The target is a cupin domain-containing protein from Actinomycetes, annotated as a QdtA-type sugar 3,4-ketoisomerase. The binder is a nanobody, numbered sequentially along its chain.

Target sequence: MAERTFPVHRDDRGELLVVEGDELEFPIRRVFTVVGRAGGAPRGGHRATCTELIVLVCGSATVTLGRAGTPDAVRVLEKPGDSVTIASGDHVDYQLDGAHSVVAVLCDEPYRSPS

Starting nanobody: QVQLQESGGGLVQAGGSLRLSCAASGSSVSSHTIGWYRQAPGKEREFVAGIFVTGRIYYADSVKGRFTISRDNAKNTVYLQMNSLKPEDTAVYYCAVYDDSDEYSYIDDEDAYIYWGQGTQVTVSS

Predicted starting complex, target first:
């Protein structure tokens, strides 16, 4: 299950997914999107170095997160606006279900290149 | 730095089973995402199976249902149980460590793997 679902407004022009920065527990310093691919291999597999809020834009995704001393958690994102927050220090990986699936990832720190 | 050593390869008849081991040293296997690759003569290296730090597992379609990846943290080892082996599974099998600092890679992206074992030969006779 998703932790939180952000509002989506629908009419005959389309859909509007809204994340208001002032309603978050962290400042937004970086945003990136991930578009799925055919074959659906999982990606990520990293230890988060900042807060990452993963928000489903369309399609579906499954996020797995882990931290020391607790069982790993699985979050299924099934509808636009479904989200999960990844804390700094968590391991995270995720699978987007096909090329129609898109997530937006909102972070509280800018990108830092891997060394 | 983690070092990896594969073992458990050998000659087996079609339909048989083998269990490969990927023993890690220099770091805990539980702190790394580990993948298995294989390379048949004259072919490109191809992804077989991977296990994330979180325990999420992914298999190549060609081995799904026949191979099982697992991790034993006490023995600092990742295993690949290979059942219902076919002659086309004949290859050198490698385990490798995924670059966990790269947010963009997929578990089956060969270029995302930074430390490789030396390989163990699996030969499946018909």
């Amino acid at each position: 299950m998703a932790e939180r679902t952000f509002p989506v407004h629908r009419d005959d022009r389309g859909e509007l997914l809204v994340v208001e920065g002032d309603e978050l527990e962290f400042p937004i310093r970086r945003v990136f999107t991930v578009v799925g691919r055919a074959g659906g291999a999982p990606r990520g597999g990293h230890r988060a170095t900042c807060t990452e809020l993963i928000v489903l834009v369309c399609g579906s995704a499954t996020v797995t997160l882990g931290r020391a001393g607790t069982p790993d958690a699985v979050r299924v994102l099934e509808k636009p606006g479904d989200s999960v927050t990844i804390a700094s220090g968590d391991h995270v990986d995720y699978q987007l279900d096909g090329a129609h699936s898109v997530v937006a990832v909102l972070c509280d720190e800018p990108y830092r290149s891997p060394s | 730095q983690v070092q990896l050593q594969e073992s458990g390869g050998g000659l087996v008849q079609a339909g048989g089973s083998l269990r490969l081991s990927c023993a890690a040293s220099g770091s805990s296997v539980s702190s790394h995402t580990i993948g298995w690759y294989r390379q048949a003569p004259g072919k490109e290296r191809e992804f077989v199976a991977g296990i994330f730090v979180t325990g999420r597992i992914y298999y190549a379609d060609s081995v799904k249902g026949r191979f099982t990846i697992s991790r034993d943290n006490a023995k600092n080892t990742v295993y690949l149980q290979m059942n219902s082996l076919k002659p086309e599974d004949t290859a050198v099998y490698y385990c490798a460590v995924y670059d966990d600092s790269d947010e963009y890679s997929y578990i089956d992206d060969e270029d995302a793997y930074i430390y490789w074992g030396q390989g163990t030969q699996v030969t499946v006779s018909s």

The site includes the target's R37 to G45 loop, with arginines and glycines, nearby strands carrying R30, H46, D93 and Q95, and the tail from Y111 to S115. The nanobody meets it through CDR2 and CDR3. Nothing here is measured: all structures and effects on binding are model predictions. Each candidate is compared with the baseline, the best design so far.

## Candidate 1: positions 104 and 108

Y104R with D108L is predicted to diminish binding. In CDR3, arginine keeps the tyrosine's contact with target Y111 but loses its hydrogen bonds to R30 and R43. Leucine touches target A41 in place of the aspartate's salt bridge to R37. Both swaps make the loop more positive, which may suit this arginine-rich surface poorly.

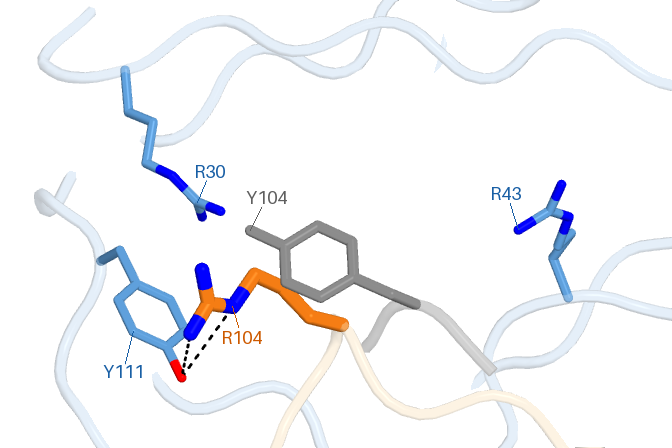
Y104R beside target R30, R43 and Y111, with the old side chain gray, the new one orange and target residues blue. Only one of the repeated predictions is pictured each time, with dashes for its possible hydrogen bonds; the text follows the consensus of the predictions, so the two can differ.

## Candidate 2: positions 101 and 109

S101L with D109W is expected to reduce affinity sharply, and the model cannot place the nanobody reliably. In the baseline's CDR3, S101 rests against target P114 and D109 pairs with R37. Added bulk or lost charge could be responsible.

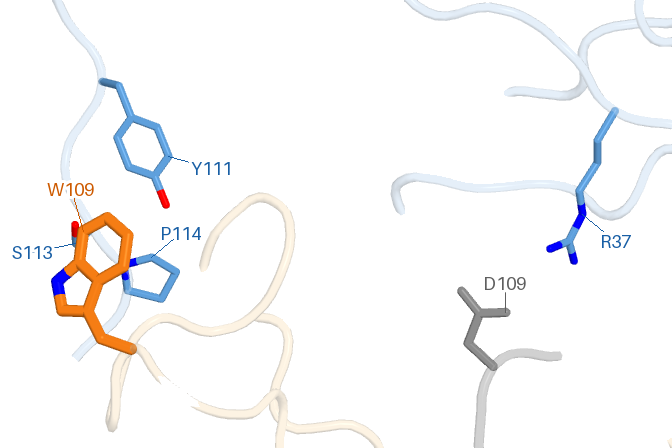
D109W laid onto the earlier design's pose, with target R37, Y111, S113 and P114.

## Candidate 3: positions 54 and 106

T54G with Y106E comes out ahead in the prediction. Tyrosine 106 in CDR3 lies against target R37, A41 and R43. Glutamate keeps those neighbors, forms salt bridges with both arginines and hydrogen-bonds to the A41 backbone. In CDR2, glycine gives up the threonine's hydrogen bond to target D93 and only grazes the surface. Charge pairing is the likelier benefit, though neither swap is tested alone. Both enter the baseline.

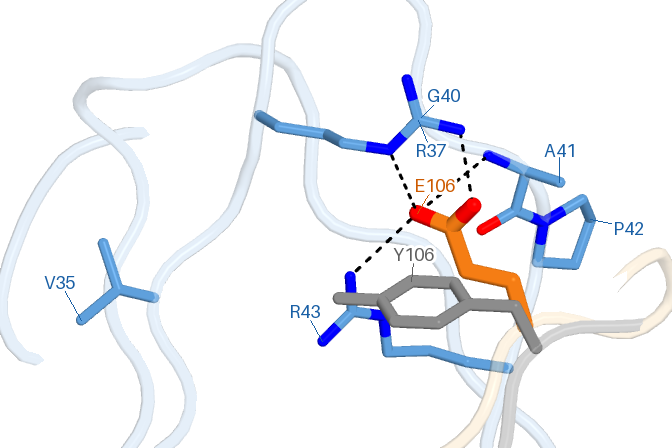
Y106E beside target R37, G40, A41 and R43.

## Candidate 4: positions 33 and 106

The prediction puts T33N with E106I behind the baseline. In CDR1, asparagine turns a faint contact with target G45 into a backbone hydrogen bond. Isoleucine still touches target R43 but cannot make the glutamate's salt bridges or hydrogen bond, a loss that probably outweighs the gain.

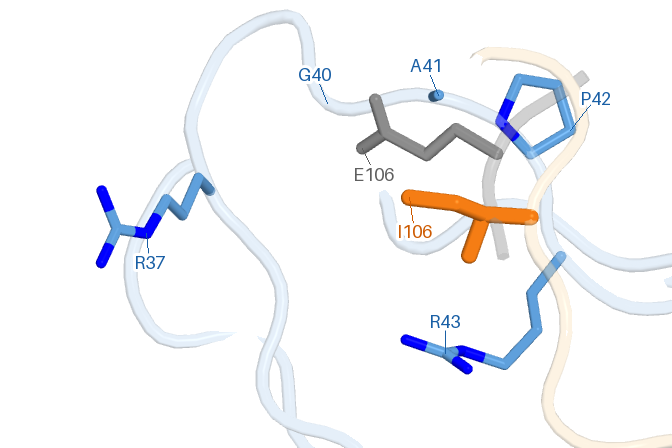
E106I beside target R37, A41 and R43.

## Candidate 5: positions 52 and 100

F52N with D100Q leaves predicted binding about the same. The CDR2 phenylalanine sits against target P42, R43, G45 and D93, whereas asparagine hydrogen-bonds to D93 and the R43 backbone. Glutamine in CDR3 keeps the backbone bond to target R47 and adds contact with it. Polar bonds may compensate for the missing ring here. Neither swap is kept.

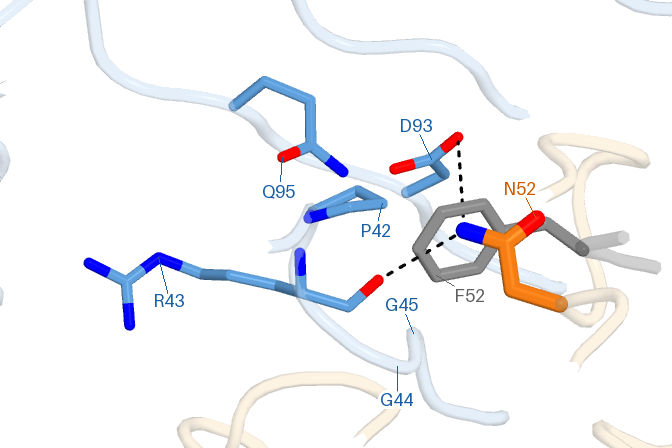
F52N among target P42, R43, G44, G45 and D93.

## Candidate 6: positions 52 and 105

F52H with S105N is predicted to diminish binding greatly, and no dependable pose emerges. Histidine puts a smaller, polar ring in the phenylalanine's place. Binder S105 pairs backbone to backbone with target G44, so a larger side chain might disturb that close approach, but the cause is unresolved.

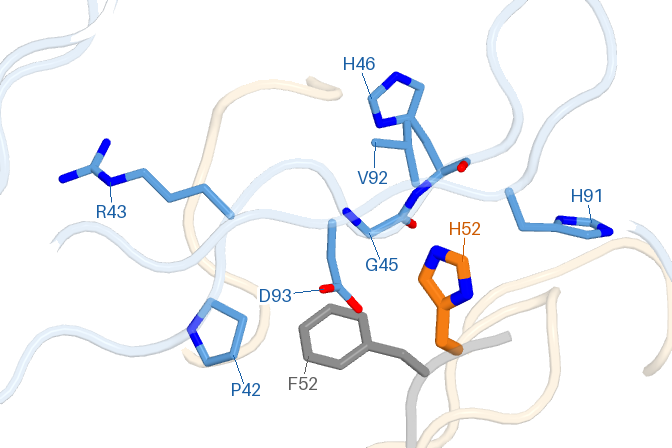
F52H with target P42, R43, G45 and D93.

## Candidate 7: positions 56 and 106

Expected affinity is reduced by R56T with E106Y. Threonine in CDR2 hydrogen-bonds to target T64 and D93, but lacks the arginine's salt bridge to D93 and its bonds to T62 and Q95. Tyrosine lies against target R37 and R43 without balancing their charge. Lost charge pairing at either position could explain the decline.

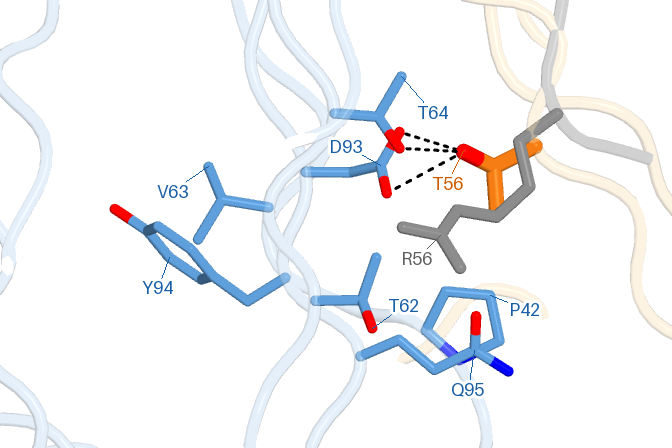
R56T near target T62, T64, D93 and Q95.

## Candidate 8: positions 52 and 58

F52N with Y58Q falls far behind in the prediction, with no trustworthy placement. The swaps remove CDR2 rings that both rest on target P42, with Y58 also covering A41. Since F52N is tolerated alongside D100Q, the loss of Y58, or of both rings together, is the likelier cause.

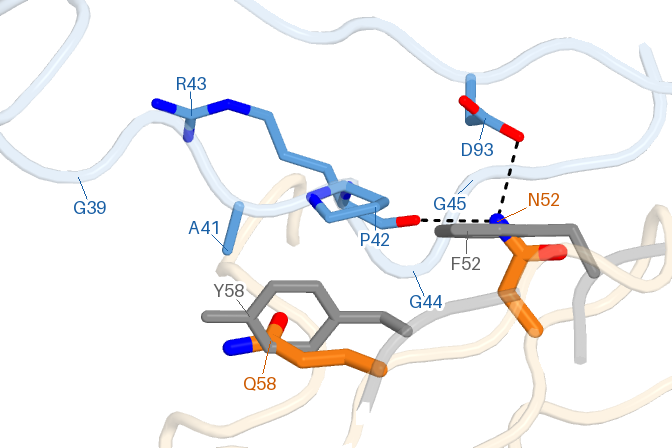
F52N and Y58Q with target A41, P42, R43 and D93.

## Candidate 9: positions 52 and 56

For F52H with R56M, predicted binding is greatly diminished. Histidine retains the phenylalanine's contacts and adds a hydrogen bond to target D93. Methionine still touches target P42 and D93 but loses the arginine's salt bridge and hydrogen bonds. Those losses are a plausible cause, although histidine also appears in candidate 6 and may contribute.

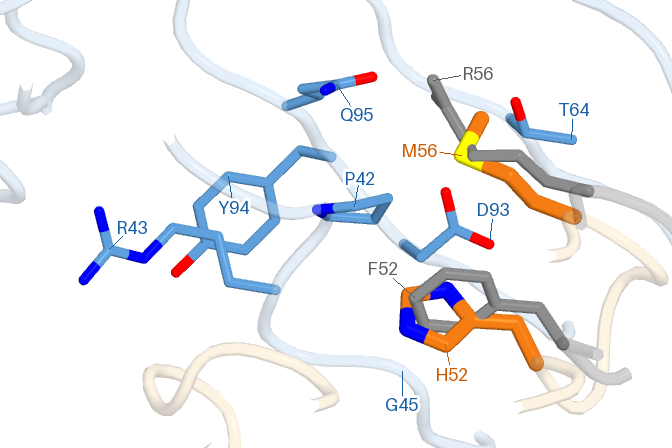
R56M and F52H near target P42, T64, D93 and Q95.

## Candidate 10: positions 55 and 98

G55A with Y98T is predicted to boost binding. In CDR2, G55 only brushes target D72, while Y98 in CDR3 touches G45 and hydrogen-bonds to the G44 backbone. Neither replacement makes steady contact. Elsewhere, binder V53 shifts from target H91 to H46 and R47, and binder D99 meets P114. The loops may settle better, but the contacts do not clearly explain the gain. Both swaps join the baseline.

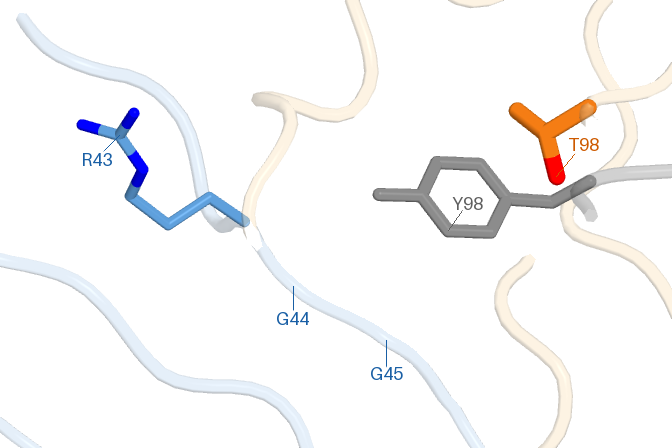
Y98T near target R43, G44 and G45.

## Candidate 11: positions 52 and 56

F52D with R56H is expected to reduce affinity severely, and the pose becomes uncertain. In the baseline, both binder positions touch target D93. Aspartate would bring like charge toward it, while histidine, shorter and mostly neutral, is a poor substitute for the arginine's salt bridge. The effects may compound.

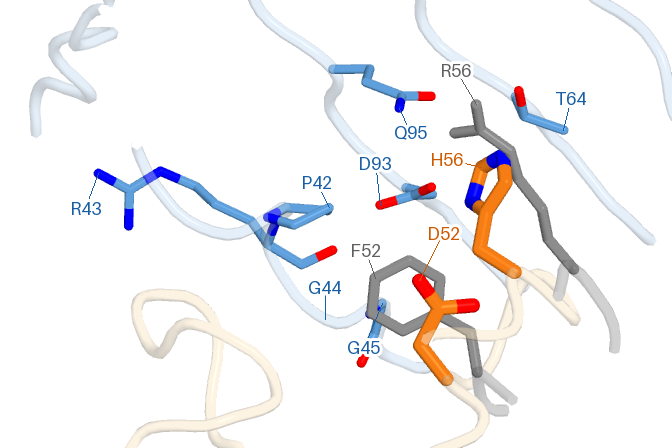
F52D and R56H with target P42, R43, D93 and Q95.

## Candidate 12: positions 52 and 101

In the prediction, F52Y with S101T comes out far behind. Tyrosine keeps the ring contacts and adds hydrogen bonds to the target's P42 and R43 backbone. Threonine keeps the serine's contacts with target Y111 and P114 and also reaches R112. Binder E106 loses its bond to target A41, but the contacts hardly account for so large a drop.

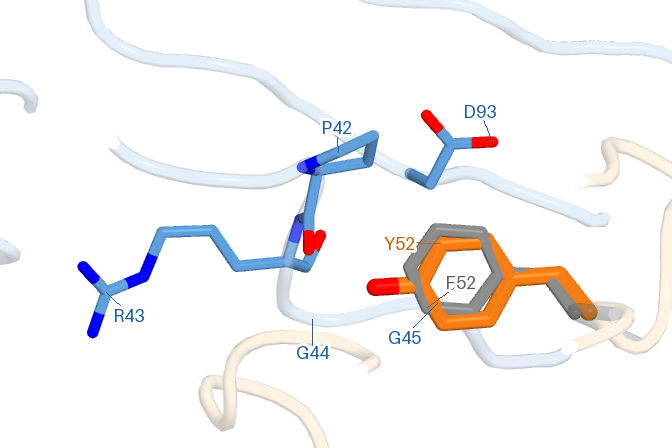
F52Y among target P42, R43, G45 and D93.

## Candidate 13: positions 54 and 106

Restoring the starting residues with G54T and E106Y is predicted to diminish binding substantially. Threonine regains its hydrogen bond to target D93, while tyrosine forfeits the salt bridges to R37 and R43 and the bond to A41. Every candidate that removes E106 falls behind, which points to its charge, though another swap always accompanies it.

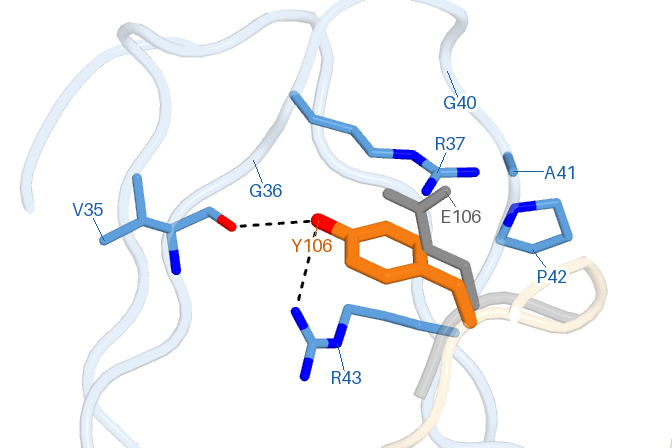
E106Y beside target R37, G40, A41 and R43.

## Candidate 14: positions 52 and 104

F52R with Y104Q brings a steep reduction in expected affinity and no credible pose. Arginine would put a long, charged chain where the phenylalanine lies against target P42 and R43. Binder Y104 contacts R43 through its backbone, which glutamine could also do, though the ring may help shape CDR3.

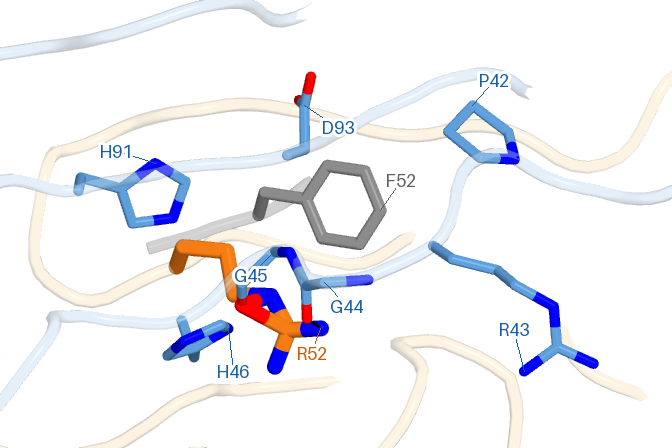
F52R with target P42, R43, G45 and D93.

## Candidate 15: positions 103 and 104

E103P with Y104G lands far behind in the prediction. Proline touches target F32 and H46 and removes the like charge near target E52, but sacrifices the glutamate's salt bridge to R30. Glycine keeps the backbone bond to target R43. The lost bridge or altered CDR3 flexibility could be responsible.

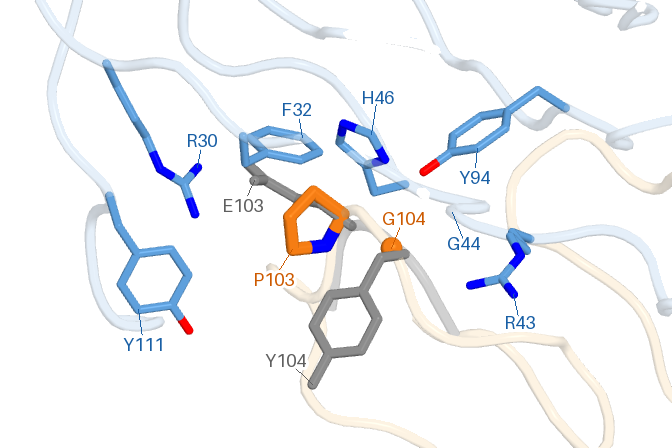
E103P and Y104G near target R30, F32, R43 and H46.

## The resulting design

Candidate 10 is the best overall, carrying T54G, G55A, Y98T and Y106E. It comes out far ahead of the start in the prediction, with a confidently modelled interface.

Final nanobody: QVQLQESGGGLVQAGGSLRLSCAASGSSVSSHTIGWYRQAPGKEREFVAGIFVGARIYYADSVKGRFTISRDNAKNTVYLQMNSLKPEDTAVYYCAVTDDSDEYSEIDDEDAYIYWGQGTQVTVSS

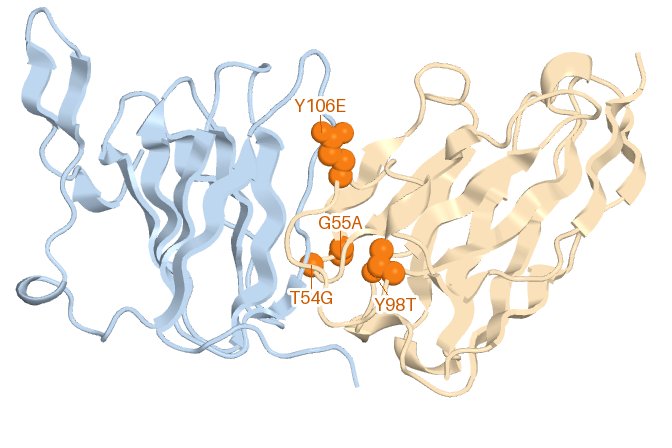
The final complex, with the target pale blue, the binder pale orange and side chains that differ from the start as orange spheres.

## What this target wants

Swaps always come in pairs, so preferences at single positions are inferences. The predictions favor matched charges: binder E106 against target R37 and R43, binder E103 against target R30, and binder R56 against target D93.

They also favor rings around target P42, supplied by binder F52 and Y58. Asparagine at 52 holds level in one pairing, but no replacement comes out ahead. Binder Y104, S105 and I107 use their backbones to hold the target's P42 to G44 stretch, and are best left alone. Small side chains suit binder 54 and 55, and threonine serves at 98 without steady contact.

The predictions argue against removing those charges, placing a charge at binder 52, enlarging S101 beside the target's tail, or replacing Y104. An added hydrogen bond is not enough reason to keep a swap, since several candidates gain one and still fall behind in the prediction.